# An antibody Fv against a lipocalin-like domain

The surface this antibody Fv covers takes in helical residues near the target's N terminus, several strands and their adjoining loops. The target is a lipocalin-like domain-containing protein from Alphaproteobacteria. All structures and binding outcomes here are computed, not measured.

Target sequence: MTRRASGLAKAFQGRWRIVEMDLWDNDYLDLLEPAYITFAGEHDGRFVFGAVQGSLDVRYGSRDGSACAEFSWEGLNDADPACGRGWVMLGTAGRLVGHIFIHNSDDSGFVAEPD

Starting Fv: VH: QVQLQESGAELVRPGASVKLSCKASGYTTTRYVMNWVKQRPGQGLEWIGNIFYSSGKINYNQKFKDKATLTVDKSSNTAYIQLSSPTSEDSAVYYCTRDDDLTTYWGQGTTLTVSA VL: DIQLTQSPALMSASPGEKVTMTCSASSSVTLMYWYQQKPRSSPKPWIYLASFLQSGVPARFSGSGSGTSYSLTISSMEAEDAATYYCQQIGGLLKTFGGGTKLELK

Here is the predicted structure of the unmutated complex.
Amino acid sequence: MTRRASGLAKAFQGRWRIVEMDLWDNDYLDLLEPAYITFAGEHDGRFVFGAVQGSLDVRYGSRDGSACAEFSWEGLNDADPACGRGWVMLGTAGRLVGHIFIHNSDDSGFVAEPD
Amino acid sequence: QVQLQESGAELVRPGASVKLSCKASGYTTTRYVMNWVKQRPGQGLEWIGNIFYSSGKINYNQKFKDKATLTVDKSSNTAYIQLSSPTSEDSAVYYCTRDDDLTTYWGQGTTLTVSA
Amino acid sequence: DIQLTQSPALMSASPGEKVTMTCSASSSVTLMYWYQQKPRSSPKPWIYLASFLQSGVPARFSGSGSGTSYSLTISSMEAEDAATYYCQQIGGLLKTFGGGTKLELK
Repeated sequence: MTRRASGLAKAFQGRWRIVEMDLWDNDYLDLLEPAYITFAGEHDGRFVFGAVQGSLDVRYGSRDGSACAEFSWEGLNDADPACGRGWVMLGTAGRLVGHIFIHNSDDSGFVAEPD
Repeated sequence: QVQLQESGAELVRPGASVKLSCKASGYTTTRYVMNWVKQRPGQGLEWIGNIFYSSGKINYNQKFKDKATLTVDKSSNTAYIQLSSPTSEDSAVYYCTRDDDLTTYWGQGTTLTVSA
Repeated sequence: DIQLTQSPALMSASPGEKVTMTCSASSSVTLMYWYQQKPRSSPKPWIYLASFLQSGVPARFSGSGSGTSYSLTISSMEAEDAATYYCQQIGGLLKTFGGGTKLELK
């Protein structure tokens, strides 16, 4: 059986500019490049903020009646291997509102806008 | 929990600029978005534009770009819409709406009447 | 710019009837919402992301659609459902409302 992107996945598809995080100042977000999170296909995605970057493994669904994308990620924090998890929901202003966790380390809320 | 208090009804002459206000109560984060929506008597809803509180970014419906000016006074937590050169076509109820993360709050509306 | 066309502009239904109203977009949209408005009241969020009911919305309401074609359905009309319903889309941080469907109790 071939998996296909859900109707919910379509709402999250594309590139989203990360414009604010709770734990880090905006000066840090764009350290290496303009911060972003991208969702693609059935399960794929990527993000960059500050010196942190990762590839996503995404699952789409609902939580408490709200459309949600939940994910794990693996990548780098600067030069060091890093991994974690996170989630995003679609806000009423057309923004992503979410949270990202670095395994056994910091976590932060974030807001992203369509890019 | 968040409540929006809009300014009272206004009666203005054609051409006399008018500024309507929307004050939020209930302190929230600085990342909320304030929208303005127009509704003429017996007519539908028209989105005028929004202003992002923290960044000051503004997006306008092109129809209202030359009519409306959106601002925020951070010291008073108050959003404003200024209507330039009002005509009878501007007579309407004006709603402010606030988008927090997952929730939209609506003001009670301000009735603007532009005299003939 | 995306135009939203709601049909019909006006309709009526007797208690117990199934009601369906539509919202058509001039080009494909992904973020579709519905509002209910009663006289002398501000609009209330009703359905978000085309098919999810806001808290407190009766289960007889449903939403469906994708791309350019969306609908709101009431499985069995009740008197309190008489109102005007607006669809709304969000694209690029801009919002657009449809013209509304006024639903009256017959």

The heavy chain (HC) and light chain (LC) are each numbered sequentially. Every design is made from the current lead, initially the starting Fv, and only improvements carry forward.

## Design 1

Does combining HC T30D and F52S with LC I90P and L93S raise, lower or preserve binding?

Prediction: It lowers binding greatly. In CDR-L3, Ile90 rests against target Ala93 and Gly94, and Leu93 against target Glu113 and Pro114. The HC positions only graze the target. The variant cannot be placed reliably, perhaps because it gives up nonpolar packing.

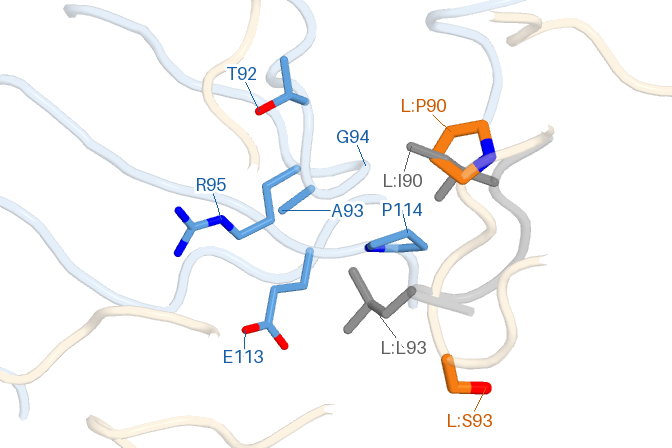
LC L93S and I90P on the earlier pose near target Ala93, Gly94, Glu113 and Pro114, with old side chains gray, new ones orange and target residues blue. Only one of the repeated predictions is pictured each time, with dashes for its possible hydrogen bonds; the text goes by what most predictions agree on, which may be fewer bonds.

## Design 2

Imagine the current lead with only HC D99I. How would its affinity compare?

Prediction: Much lower. Asp99 in CDR-H3 hydrogen-bonds to target Thr92 and nestles against it and Ala93. Isoleucine makes no lasting contact, and the pose changes. Its side chain cannot hydrogen-bond, which suggests that this polar link helps position the Fv.

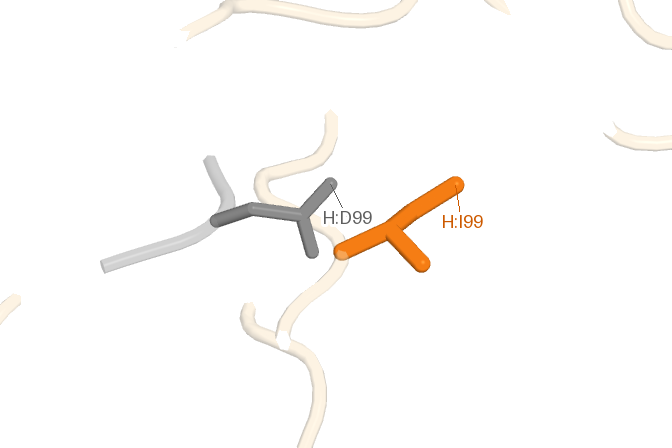
HC D99I, with the old binder overlaid on the new pose and no target residue near enough to draw.

## Design 3

Can I order HC S54N with T104S without worrying about losing binding?

Prediction: No, binding likely drops sharply. Ser54 in CDR-H2 only brushes target Glu20, while Thr104 in CDR-H3 hydrogen-bonds to target Thr92. No dependable pose emerges. Serine keeps the hydroxyl, but threonine's methyl group may help orient it.

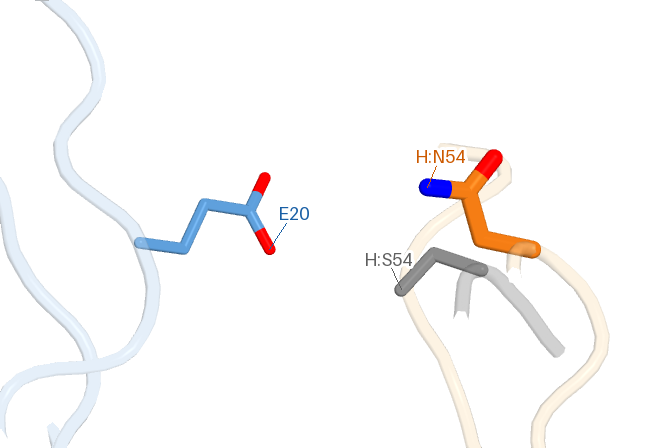
HC S54N on the earlier pose, beside target Glu20.

## Design 4

Is HC Y32E with T104S affinity-enhancing, affinity-reducing or affinity-neutral?

Prediction: Strongly affinity-reducing. Tyr32 in CDR-H1 lightly touches target Arg95, so glutamate might seem complementary, yet the binding mode becomes uncertain. T104S is shared with Design 3, which casts suspicion on it without isolating it.

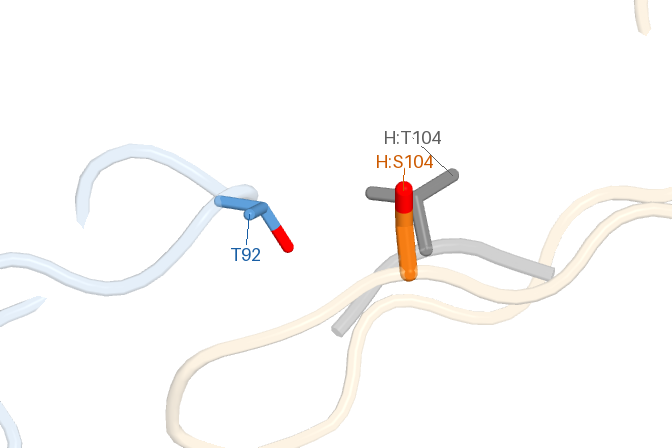
HC T104S beside target Thr92.

## Design 5

Does HC R31T with LC L93I raise, lower or preserve binding?

Prediction: It lowers binding substantially. Arg31 in CDR-H1 forms a salt bridge with target Asp22, lies against target Glu20 and Val111, and bonds through its backbone to target Arg95. Threonine lacks its reach and charge, while isoleucine reshapes the side chain facing target Pro114. Either could explain the unresolved pose.

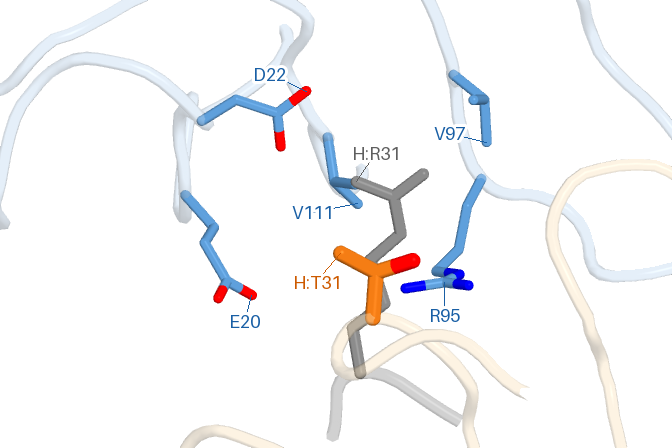
HC R31T near target Glu20, Asp22, Arg95 and Val111.

## Design 6

Suppose a design differs from the current lead only by HC S55D. How would its affinity compare?

Prediction: Higher, and this becomes the current lead. Neither serine nor aspartate at this CDR-H2 position keeps in touch with the target, and LC Tyr48 loses a hydrogen bond to the backbone of target Ser66. The contacts do not explain the gain.

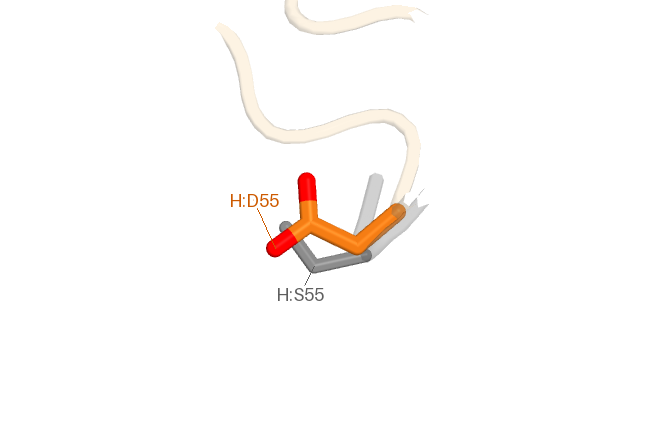
HC S55D, with no target residue near enough to draw.

## Design 7

Can I order HC R31Y and expect to keep binding?

Prediction: No, binding likely falls steeply. Tyrosine could offer packing to target Val111, but it cannot replace arginine's salt bridge with target Asp22, and no trustworthy pose results. With Design 5, this suggests that a long, flexible, positive side chain suits this acidic edge.

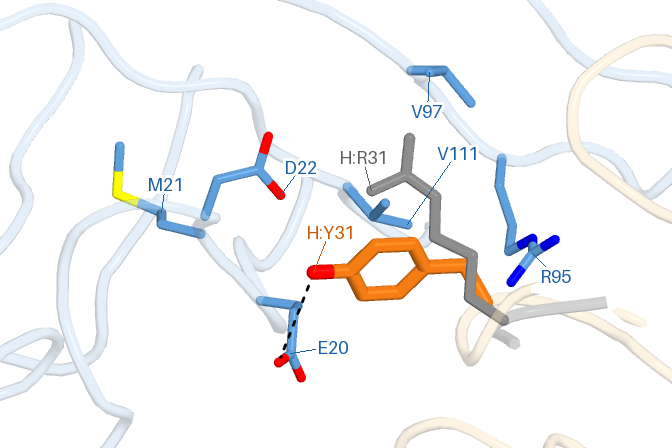
HC R31Y near target Glu20, Asp22, Arg95 and Val111.

## Design 8

Categorise HC D101G and T104R with LC Y33N and S51M: enhancing, reducing or neutral?

Prediction: Strongly affinity-reducing. HC Asp101 bonds backbone to backbone with target Thr92 and leans on target Val97. Glycine may loosen CDR-H3, and arginine may crowd the spot where Thr104 meets Thr92. The LC positions have little or no contact. The variant's placement is uncertain.

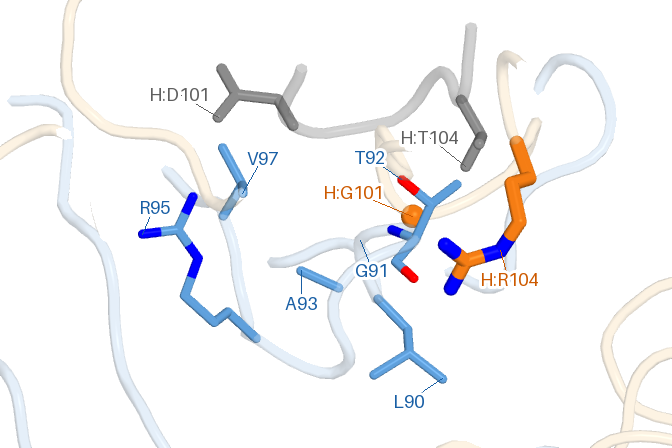
HC D101G and T104R on the earlier pose, near target Thr92 and Val97.

## Design 9

Do LC T30I, F52G, I90A and L93P together raise, lower or preserve binding?

Prediction: They lower it greatly. LC Phe52 covers target Leu8, Ile90 meets target Ala93, and Leu93 meets target Glu113 and Pro114. Thr30 only skims the target helix. Trimming the three larger side chains plausibly removes hydrophobic contact, and no clear pose remains.

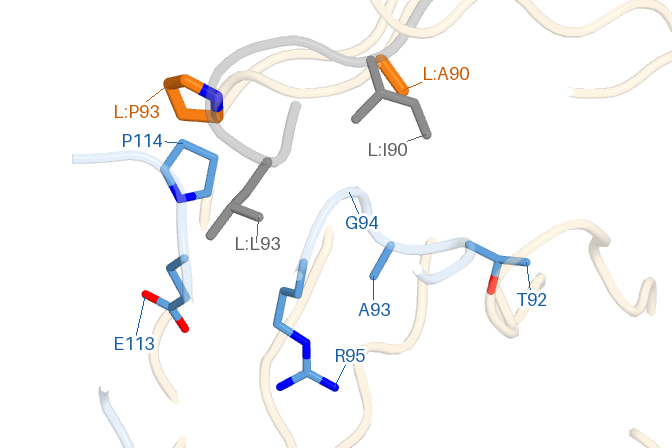
LC L93P and I90A on the earlier pose, near target Ala93, Glu113 and Pro114.

## Design 10

Imagine the current lead with HC F52I and LC L93D. How would its affinity compare?

Prediction: Much lower. HC Phe52 grazes target Arg95 and Glu113. Aspartate in place of LC Leu93 would bring negative charge next to Glu113 and offer Pro114 less nonpolar surface. That mismatch is a guess, since the variant has no reliable pose.

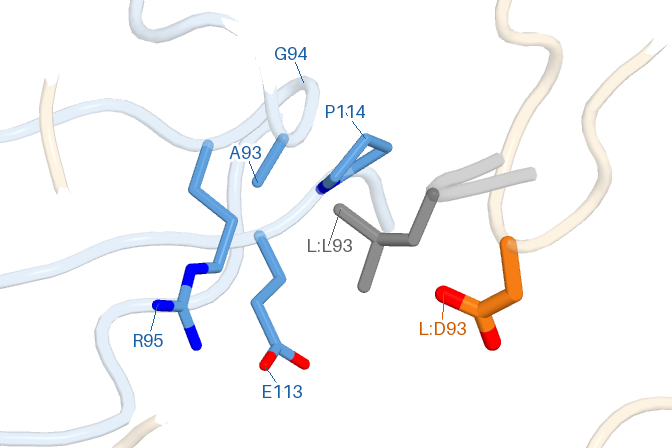
LC L93D near target Glu113 and Pro114.

## Design 11

Can I order HC D99N with LC Y48D without risking binding?

Prediction: No, a large drop is likely. Asparagine can still hydrogen-bond, but it alters the charge and bonding pattern facing target Thr92. Aspartate removes the ring that LC framework residue Tyr48 lays over target Gly65 and Ser66. The pose is unresolved, and either substitution could be responsible.

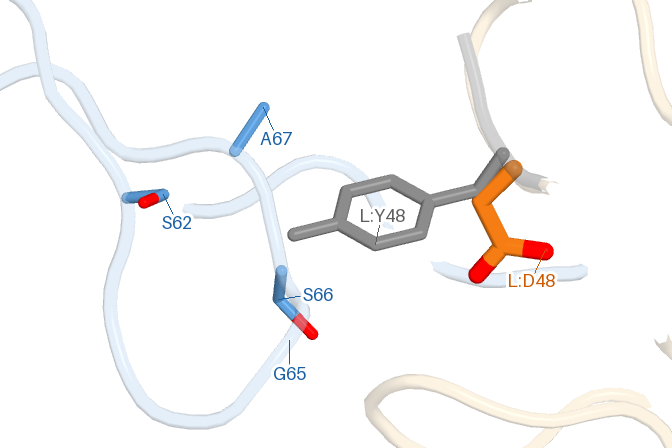
LC Y48D on the earlier pose, near target Gly65 and Ser66.

## Design 12

Is LC L31H with Y48V affinity-enhancing, affinity-reducing or affinity-neutral?

Prediction: Affinity-reducing. Histidine in CDR-L1 keeps leucine's contacts with target Ala11 and Leu90, but valine only just reaches target Gly65 and no longer covers Ser66. Neighbouring LC Leu49 trades target Ala11 for Ala67, and LC Phe52 gains target Ser62. The missing ring is the likelier cause.

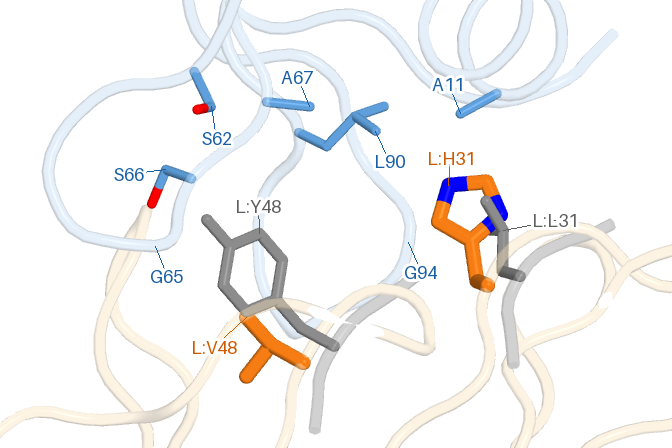
LC L31H and Y48V near target Ala11, Gly65, Ser66 and Leu90.

## Design 13

Do HC D99Q, D101G and L102F with LC L31V raise, lower or preserve binding?

Prediction: They lower it sharply. The HC substitutions alter both aspartates that engage target Thr92 and enlarge the leucine resting on target Met89. LC Val31 has less reach toward target Ala11 and Leu90. With no credible pose, a disturbed CDR-H3 is one possible explanation.

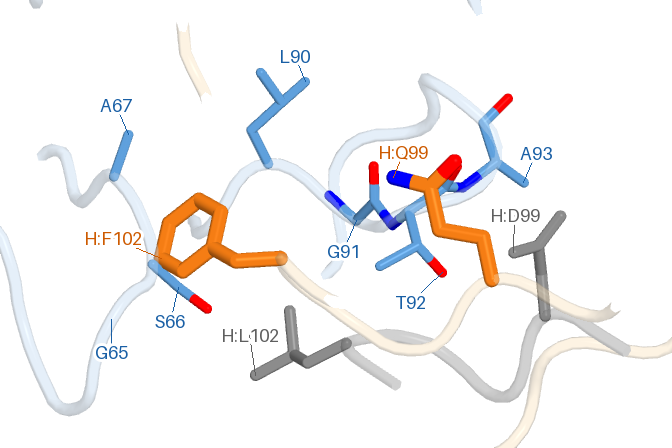
HC L102F and D99Q on the earlier pose, near target Ser66, Thr92 and Ala93.

## Design 14

Picture the current lead with HC F52N, K57H, D99A and L102E. How would its affinity compare?

Prediction: Far lower. Lys57 in CDR-H2 forms a salt bridge with target Glu113, which mostly neutral histidine is unlikely to sustain. Ala99 has no side-chain bond to offer target Thr92, and Glu102 would put charge against nonpolar target Met89. Any of these could leave the pose undefined.

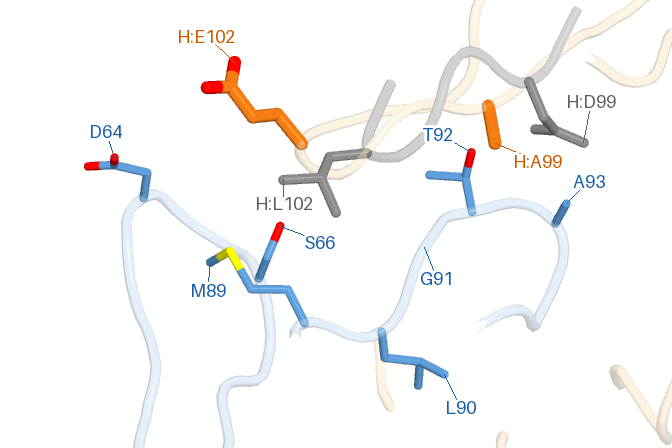
HC D99A and L102E on the earlier pose, near target Met89, Thr92 and Ala93.

## Design 15

Can I order HC T29S, D101E and T103K with LC L31H without worrying about binding?

Prediction: Yes, binding should improve, and this becomes the current lead. LC His31 keeps leucine's packing and adds a hydrogen bond to the backbone of target Ala11. HC Glu101 preserves aspartate's contacts, position 103 still only brushes target Thr92, and position 29 stays clear of the target. HC Arg31 gains a salt bridge with target Glu20. The new bonds may help, but no single substitution can take the credit.

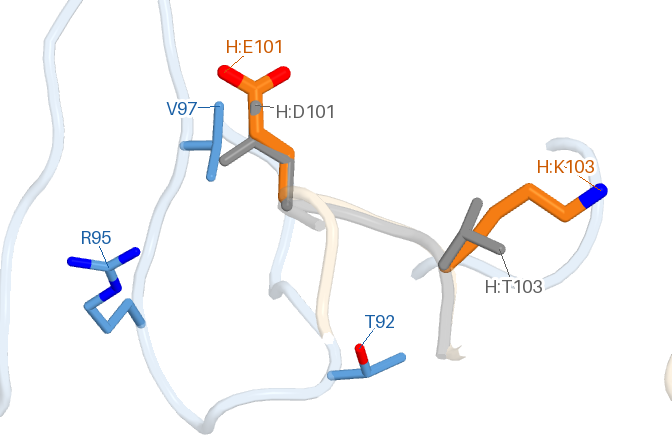
HC D101E and T103K near target Thr92, Arg95 and Val97.

## Design 16

Categorise HC E101D with LC G92N: enhancing, reducing or neutral?

Prediction: Affinity-enhancing, giving a new lead. The restored HC Asp101 keeps its contacts with target Thr92 and Val97 and adds another backbone hydrogen bond to Thr92, although HC Arg31 loses its bridge to target Glu20. LC Asn92, like glycine, only grazes target Pro114. The extra bond may contribute, but the two substitutions are not separated.

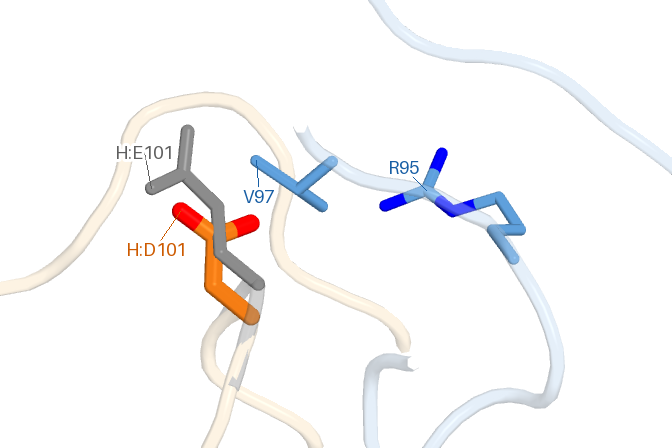
HC E101D near target Arg95 and Val97.

## The final lead

Design 16 is the best overall, with a confidently modelled interface and far better predicted binding than the start. It carries HC T29S, S55D and T103K, plus LC L31H and G92N.

Final Fv: VH: QVQLQESGAELVRPGASVKLSCKASGYTSTRYVMNWVKQRPGQGLEWIGNIFYSDGKINYNQKFKDKATLTVDKSSNTAYIQLSSPTSEDSAVYYCTRDDDLKTYWGQGTTLTVSA VL: DIQLTQSPALMSASPGEKVTMTCSASSSVTHMYWYQQKPRSSPKPWIYLASFLQSGVPARFSGSGSGTSYSLTISSMEAEDAATYYCQQIGNLLKTFGGGTKLELK

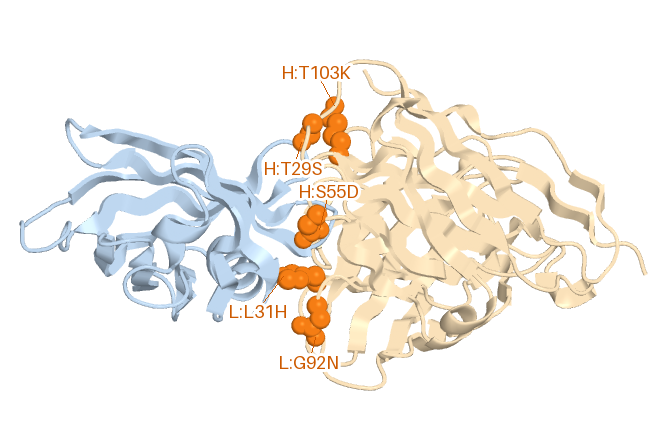
The final complex, with the target pale blue, the binder pale orange and side chains that differ from the start as orange spheres.

## What this target wants

The predictions favor a ring of hydrogen bonds around target Thr92, from the side chains of HC Asp99, HC Thr104 and LC Lys95 and the backbones of HC Asp101 and Lys103. Around it, they favor nonpolar or aromatic cover: HC Leu102 on target Met89, LC Phe52 on Leu8, LC Leu93 on Pro114, and LC Tyr48 across Gly65 and Ser66. LC His31 offers both packing and a hydrogen bond at target Ala11.

At the acidic edge, they favor long, positive side chains. HC Lys57 pairs with target Glu113, and HC Arg31 lies on target Val111, though its salt bridges do not persist in the final model.

The clearest substitutions to avoid are HC D99I and R31Y, each predicted to be very costly alone. Shrinking or charging the packing residues and replacing HC Thr104 also look unfavorable, but that evidence comes only from combinations.